# Interface swaps in a minibinder against ribosomal silencing factor RsfS

The target was ribosomal silencing factor RsfS from Synergistales.

Target sequence: MTKLSIEHRYQKLVEKLLFKSAEEVTLIDLTHLNAEADVFLIATANSDVHMRTLLNVVEETLDAEGTSYVVEGRNSSLWGLIDTGKLVVHIFSKRGRDFYRIESIWGDAPTTVFAD

Starting minibinder sequence: SKAIEELMEMLAEIHEELEENGFSEEEKQEKVKEFVEKLKEFMRENGLSEKTIEPGSLQLFKHALRLTAKAAGFSDEEADKLIDEVFSANNQ

Structure prediction before any mutation:
Amino acid sequence: MTKLSIEHRYQKLVEKLLFKSAEEVTLIDLTHLNAEADVFLIATANSDVHMRTLLNVVEETLDAEGTSYVVEGRNSSLWGLIDTGKLVVHIFSKRGRDFYRIESIWGDAPTTVFAD
Amino acid sequence: SKAIEELMEMLAEIHEELEENGFSEEEKQEKVKEFVEKLKEFMRENGLSEKTIEPGSLQLFKHALRLTAKAAGFSDEEADKLIDEVFSANNQ
Repeated sequence: MTKLSIEHRYQKLVEKLLFKSAEEVTLIDLTHLNAEADVFLIATANSDVHMRTLLNVVEETLDAEGTSYVVEGRNSSLWGLIDTGKLVVHIFSKRGRDFYRIESIWGDAPTTVFAD
Repeated sequence: SKAIEELMEMLAEIHEELEENGFSEEEKQEKVKEFVEKLKEFMRENGLSEKTIEPGSLQLFKHALRLTAKAAGFSDEEADKLIDEVFSANNQ
């Protein structure tokens, strides 16, 4: 799967996150690495309520598709995660985004940052 | 889970403490080693292990622990050993 195909596949989810004012929405393409996931999708929220809103958007999208997932961190002020196996979504507070620097896990993987 | 959420907050707090205080590198490393012992106890008390933590959360936790160890002046190899120590308690 090419980079353009990966970005297109998740474009609607990215647009939904941007519509809800997610910041620094970032897609990391893992398909050329020895990772079990194909894609990390990362977004930053500006409050606990905003984090839960973004998590809900992702959950609703996956539910409508019939995709199974696990959620962690729903009540955290720092971070939340939705893991489908192939797609892993990380929603961070600004503090969590700065601390974890999740992008550095996959250093050289193709990365796209979406504008709001 | 509440336990993994608290674990992640503990790690963020120690990392910030190390960055915001004037500790020497030796003092930072001592604090990280003490923190690792606290992590092992917390994980044991809450049933957290490589087998019970969701894989994405586990990856993030290990990454963040590595960042904290590196901020304290540990080498990559030393940071890897600290991470392994946190998860080896159930085998010992």

All structures and binding outcomes described here were predicted computationally rather than measured.

## 1. E13D, L60W and H63M

In the starting design, the first reference, binder E13 grazed target R95, and binder L60 lay against target W79, F92, Y100 and I102. Binder H63 touched target I105 and hydrogen-bonded to S104 and the backbone of Y100 and R101. The mutant was predicted to bind more weakly and was dropped. It could not be placed confidently on the target. Methionine cannot reproduce the histidine's hydrogen bonds, and tryptophan may have been too bulky, but neither effect was isolated.

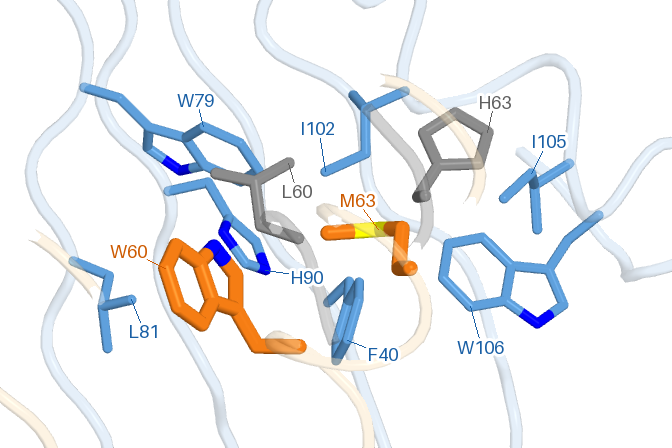
H63M and L60W near target W79, I102 and I105, with old side chains gray, new ones orange and target residues blue. In every panel, a dashed line is a polar contact in that particular model; the description keeps to bonds found in a majority of the models.

## 2. E5R, M8L and T68S

Binder E5 rested on target G73, N75 and S76, hydrogen-bonding to the N75 backbone. Binder M8 contacted target L78, W79 and Y100, while binder T68 had no consistent partner. The swaps were computed to be strongly unfavorable and were discarded. No reliable pose emerged, although arginine would plausibly fail to replace glutamate as a hydrogen-bond acceptor.

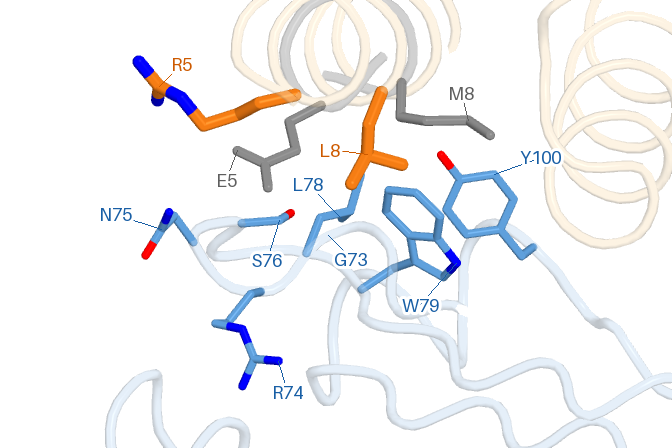
E5R and M8L, overlaid on the reference pose, near target N75, W79 and Y100.

## 3. H15W and T68M

Binder H15 lay against target F99, and binder T68 made no lasting contact. Weaker binding was predicted, so the reference stood. The new tryptophan still met target F99, the methionine found no partner, and binder E19 gained a salt bridge to target R101. These contacts did not explain the decline.

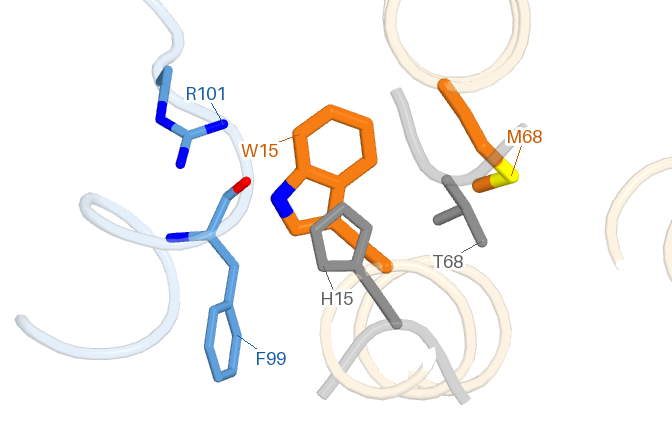
H15W and T68M, shown with target F99 and R101.

## 4. E54S and A64G

Binder E54, in a loop, sat against the similarly charged target D83, while binder A64 in helix 3 touched target F99 and Y100. The mutant was predicted to bind more tightly and became the reference. Binder S54 and S57 both hydrogen-bonded to target E72, and the glycine only brushed the two aromatic rings. Binder L11 and A12 gained contacts with target Y100 and L78, respectively. Relief of charge repulsion was a likely contributor, though the swaps were not tested separately.

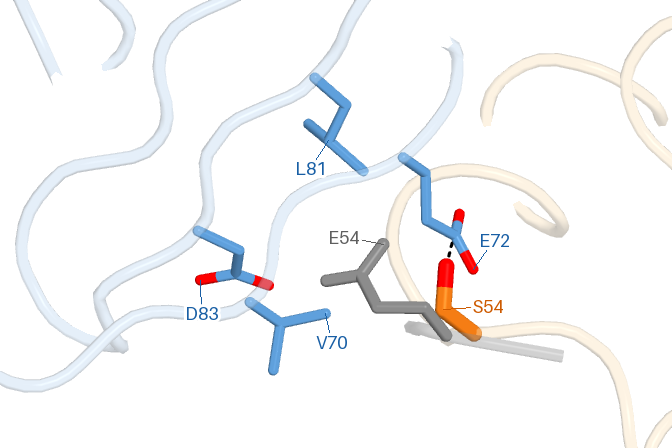
E54S beside target E72 and D83.

## 5. H15W and L60G

Binder H15 touched target F99, and binder L60 occupied the hydrophobic patch of target W79, F92, Y100 and I102. The pair was computed to be highly unfavorable and was rejected. The complex had no dependable pose. Losing leucine's packing while enlarging binder position 15 may have disturbed the fit, but neither swap could be blamed alone.

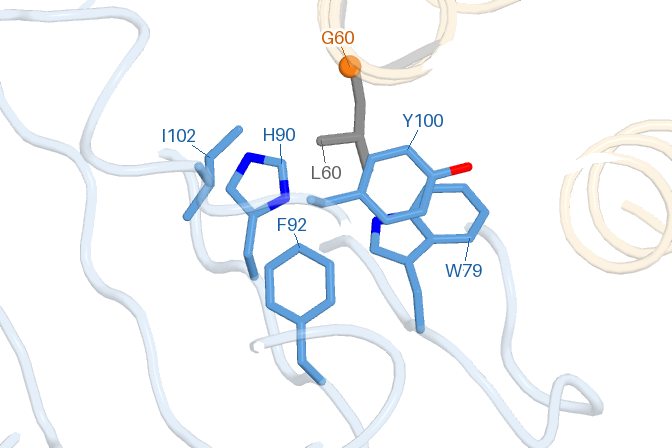
L60G, overlaid on the reference pose, with target W79, F92, Y100 and I102.

## 6. G56H

Binder G56, in helix 3, made only marginal contact with target L81. This mutant was predicted to bind much more tightly and was adopted as the reference. The histidine packed against target F40, L81 and V88 and hydrogen-bonded to target D83, while binder I4 gained contact with target W79. Histidine probably suited this site because its ring could cover vacant hydrophobic surface while offering a polar partner to the adjacent carboxylate.

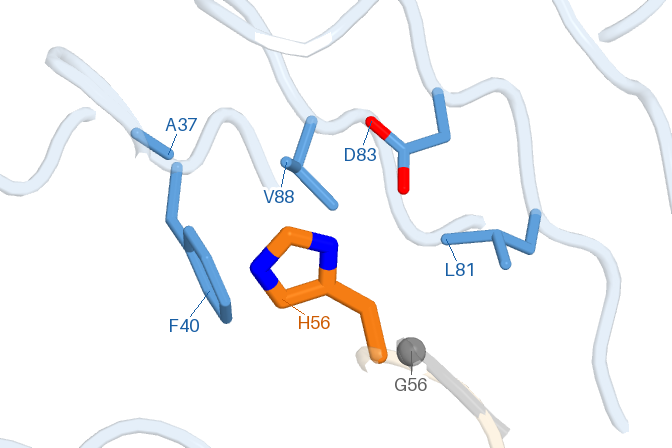
G56H among target F40, L81, D83 and V88.

## 7. A12I, Q59D and G64S

Binder A12 contacted target L78 and F99, binder Q59 met target I105, and binder G64 skimmed target F99 and Y100. Much weaker binding was predicted, and the swaps were not kept. The isoleucine additionally reached target R95 and Y100, the serine pressed on both aromatic rings, and the aspartate scarcely reached target I105. Binder H56 lost its hydrogen bond to target D83. Larger residues at two close-fitting positions may have displaced the binder.

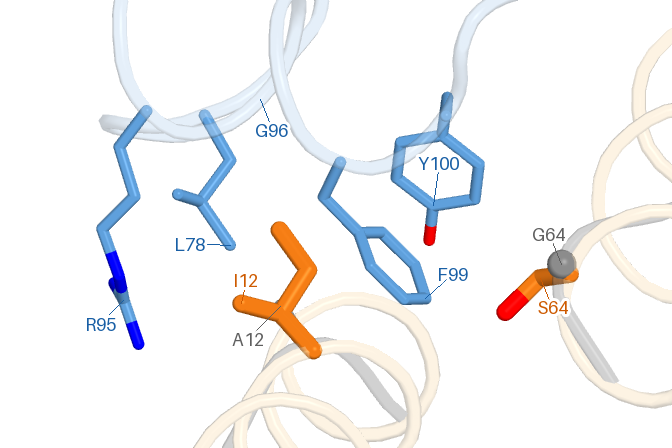
A12I and G64S around target L78, R95, F99 and Y100.

## 8. E20D, S57T and L60G

Binder E20 had no regular partner, binder S57 hydrogen-bonded to target E72 and touched W79, and binder L60 covered target W79, F92, Y100 and I102. The combination was computed to be favorable and became the reference. The aspartate stayed unengaged, the threonine kept serine's contacts, and the glycine gave up most of leucine's packing. Binder M8, F61 and L67 gained contacts with target G73, W79 and R101, respectively, while helix 1 lost some packing on target W79 and Y100. The binder apparently resettled, suggesting that the effect of L60G depended on its surroundings, which differed from those in mutant 5.

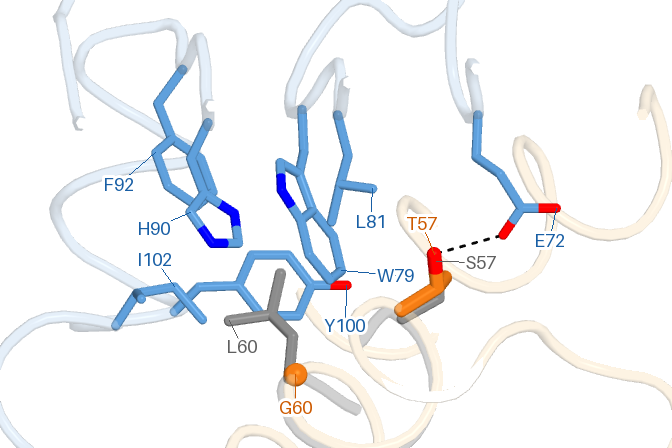
L60G and S57T near target E72, W79, Y100 and I102.

## 9. L11M and H63L

Binder L11 touched target F99, and binder H63 hydrogen-bonded to target S104 and the Y100 and R101 backbone. The mutant was predicted to bind far more weakly and was set aside. Methionine preserved the contact with target F99, but leucine merely rested on target I105. Loss of the histidine's hydrogen bonds was the likeliest cause, consistent with mutant 1.

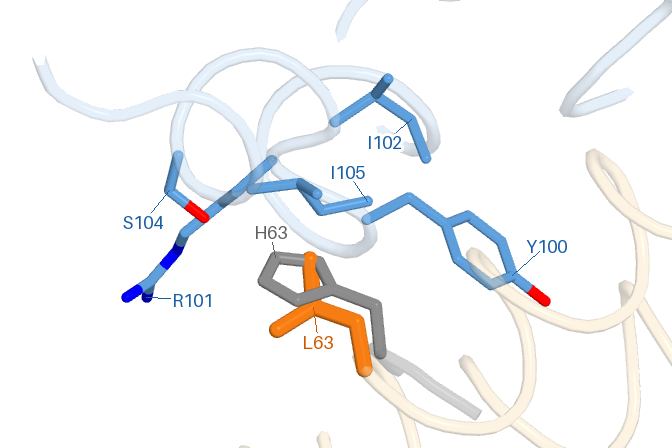
H63L beside target Y100, R101, S104 and I105.

## 10. I4H and M8W

Binder I4 grazed target E72, while binder M8 packed against target G73 and W79 and made a backbone hydrogen bond with Y100. The swaps were computed to be markedly unfavorable, leaving the reference in place. The histidine remained peripheral, and the tryptophan retained only target W79, which binder T57 and F61 no longer packed against. The bulky indole may have fitted less well than flexible methionine.

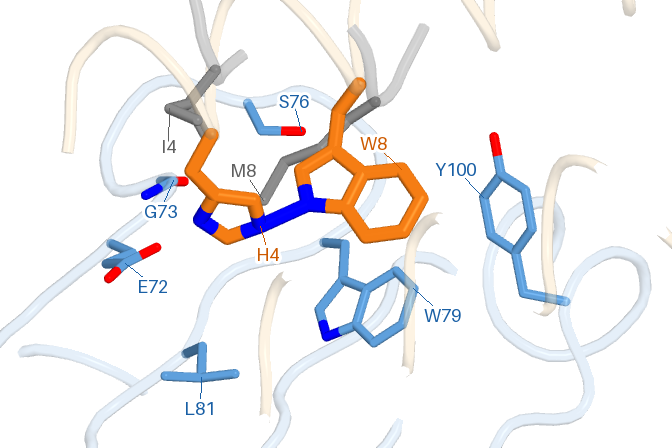
M8W and I4H near target E72, G73, W79 and Y100.

## 11. E9K and E13K

Binder E9 formed a salt bridge with target R95, which binder E13 only brushed. The double charge reversal was predicted to bind much more weakly and was abandoned. Binder K9 hardly reached target L78, and binder K13 had no stable partner. The lost salt bridge and the positive charge placed near an arginine probably both contributed.

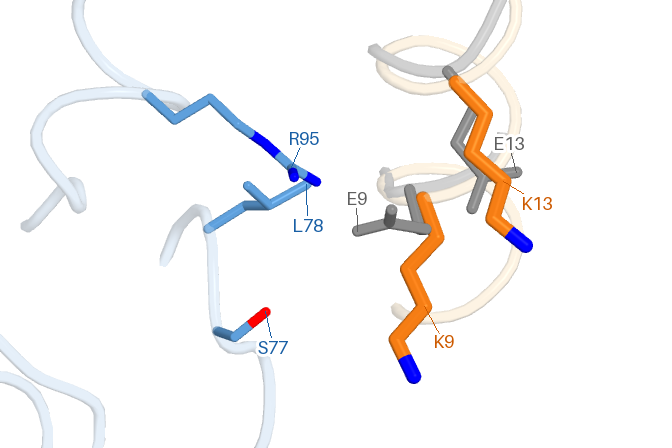
E9K and E13K with target S77, L78 and R95.

## 12. Q59M

Binder Q59 lay against target I105. Predicted binding was essentially unchanged, and the reference was retained. Methionine contacted target F40 and W106 as well as I105, so broader hydrophobic contact here apparently added little.

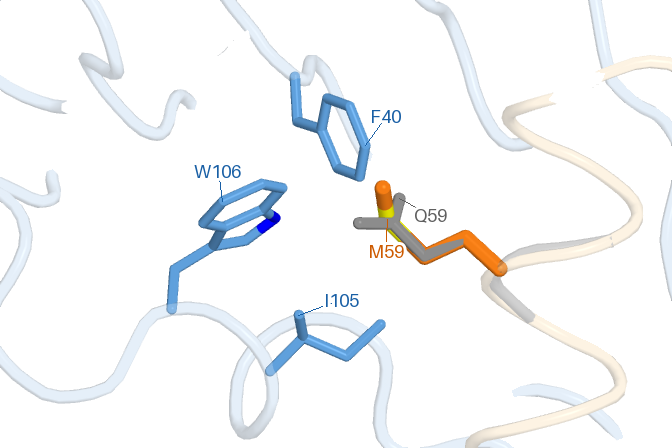
Q59M beside target F40, I105 and W106.

## 13. E5D and G64E

Binder E5 lay along target G73, N75 and S76 and hydrogen-bonded to the R74 and N75 backbone. Binder G64 lightly touched target F99 and Y100. The pair was computed to be strongly unfavorable and was not carried forward. The aspartate kept only target S76, the new glutamate abutted both aromatic rings, and binder H63 lost its bond to target Y100. Shortened reach and a charge against nonpolar surface were both plausible penalties.

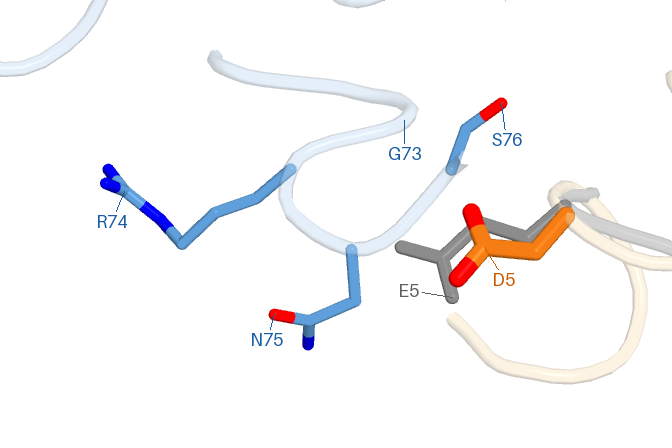
E5D along target G73, R74, N75 and S76.

## 14. E9I and L67Q

Binder E9 paired with target R95, and binder L67 leaned on target R101. Far weaker binding was predicted, so neither swap was kept. The isoleucine and glutamine only grazed target S76 and F99, respectively, and binder M8, T57 and F61 also lost packing. As in mutant 11, removal of the salt bridge was a likely factor, again not isolated.

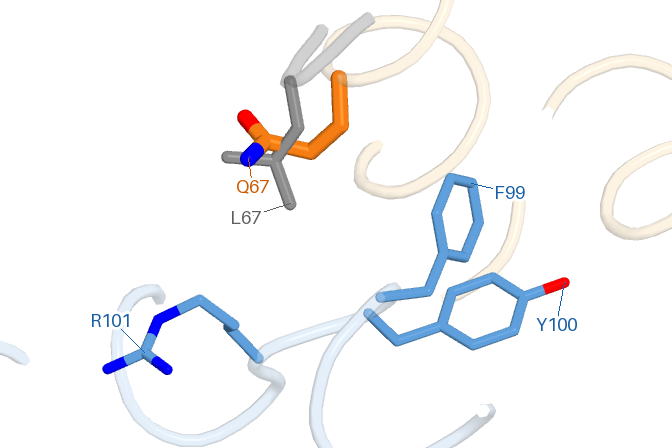
L67Q near target F99, Y100 and R101.

## 15. I53H and T57I

Binder I53 skimmed target E72, while binder T57 hydrogen-bonded to that residue and touched target W79. The swaps were computed to be about neutral, and the reference stood. The histidine took over hydrogen bonding to target E72, and the isoleucine met target E72, W79 and L81. Binder S54 replaced H56 in bonding to target D83, so gains and losses may have cancelled.

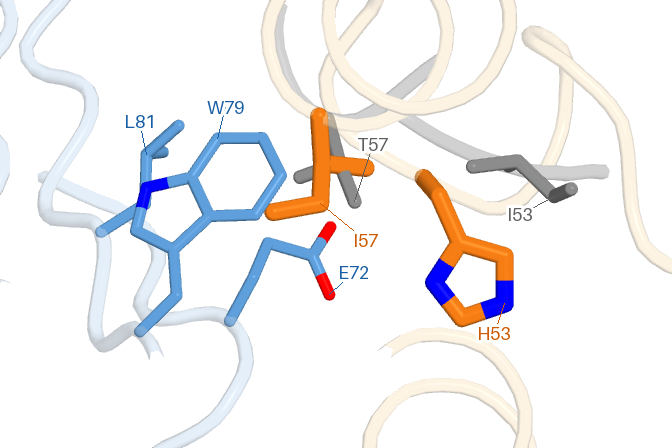
T57I and I53H with target E72, W79 and L81.

## 16. S54V

Binder S54 hydrogen-bonded to target E72. The mutant was predicted to bind about as tightly as the reference and was not adopted. Valine exchanged the bond for packing against target V70 and E72. This suggested that avoiding a negative charge here mattered more than having a hydroxyl group.

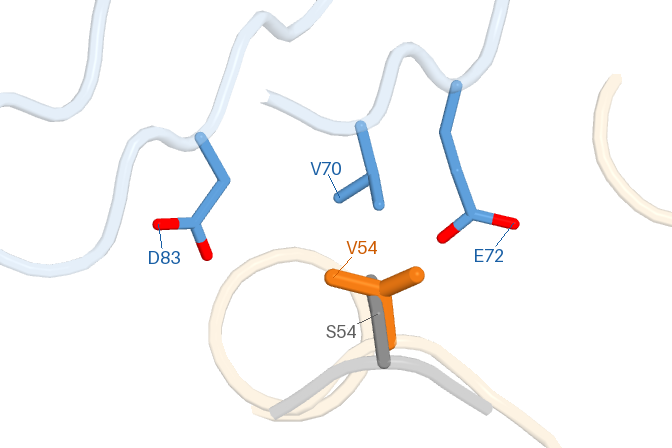
S54V near target V70, E72 and D83.

## 17. I4A

Binder I4 made only glancing contact with target E72. The swap was computed to be highly unfavorable and was discarded. Alanine had no persistent partner. Binder M8 and F61 lost their respective contacts with target G73 and W79, although binder L11 and S54 gained packing. Direct contact did not explain so large an effect; isoleucine may have braced neighboring binder side chains.

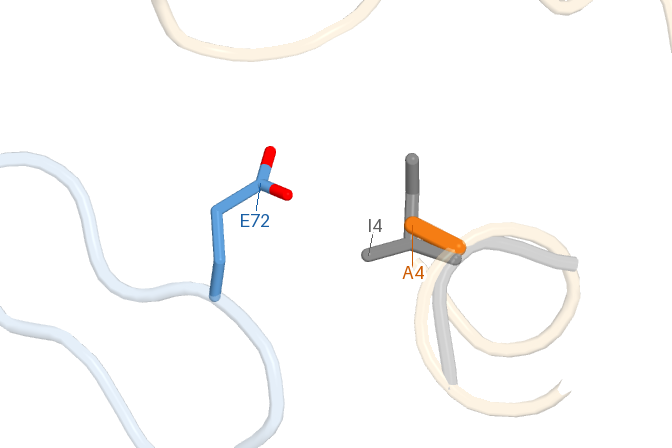
I4A beside target E72.

## 18. E5D and L67V

Binder E5 hydrogen-bonded to the backbone of target R74 and N75, and binder L67 rested on target R101. The mutant was predicted to bind more weakly and was dropped. Aspartate again reached only target S76, valine scarcely met target R101, and binder H63 lost packing against target S104. Both new side chains were probably too short.

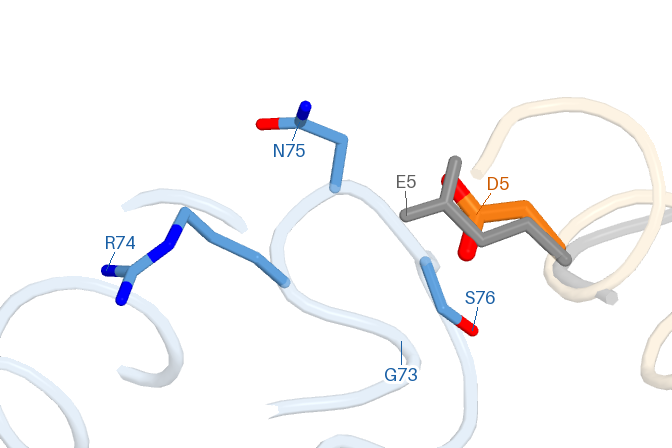
E5D with target G73, R74, N75 and S76.

## 19. L11K

Binder L11 sat against target F99. The swap was computed to be unfavorable, and the reference was kept. Lysine touched target F99 and Y100, but binder E9 traded its salt bridge with target R95 for hydrogen bonds to target S76 and S77. Binder E5 and E16 also lost packing, suggesting that the charged residue had shifted helix 1.

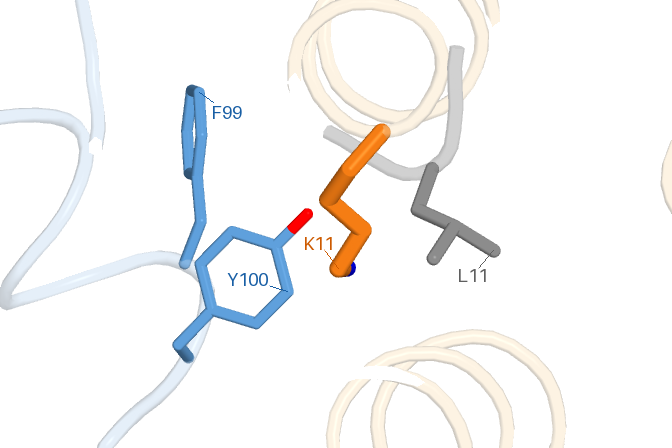
L11K beside target F99 and Y100.

## Final design and preferences of the target

The best design was mutant 8, which had accumulated E20D, E54S, G56H, S57T, L60G and A64G. It was predicted to bind much more tightly than the starting design, and its interface was modelled with confidence.

Final sequence: SKAIEELMEMLAEIHEELEDNGFSEEEKQEKVKEFVEKLKEFMRENGLSEKTISPHTLQGFKHGLRLTAKAAGFSDEEADKLIDEVFSANNQ

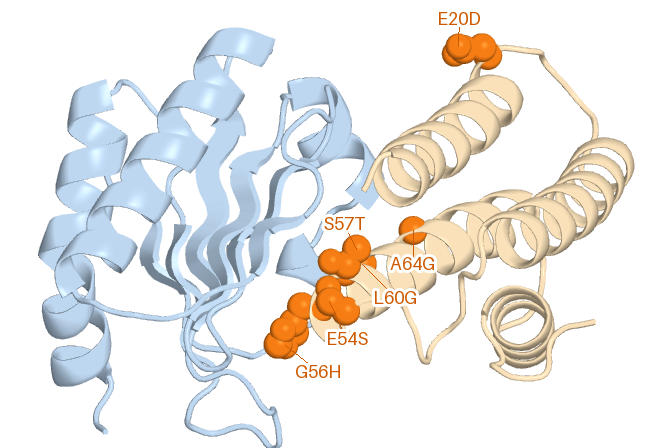
The final complex, with the target pale blue, the binder pale orange and side chains that differ from the start as orange spheres.

The predictions favored histidines at two binder positions in helix 3. H56, the only single swap that improved predicted binding, covered target F40 and V88 while bonding to D83. Binder H63 bonded to target S104 and the Y100 and R101 backbone. In helix 1, the favored binder had a full-length glutamate at position 5 for the backbone of target R74 and N75, a flexible methionine at 8 against target W79, and isoleucine at 4. Binder E9 and E16 paired with target R95, while binder L11, A12 and H15 surrounded target F99. Uncharged serine or valine suited binder position 54, and leucine at 67 reached target R101. Binder positions 53, 57 and 59 tolerated some variation, and glycine at 60 was favorable in only one of two combinations.

The predictions argued against an acid facing target D83, lysines near target R95 or at binder position 11, and nonpolar replacements for binder H63. They also disfavored shorter side chains at binder positions 4, 5 and 67 and added bulk at 8, 12, 15 and 64. Apart from positions 4 and 11, these cautions were inferred from mutants carrying more than one swap.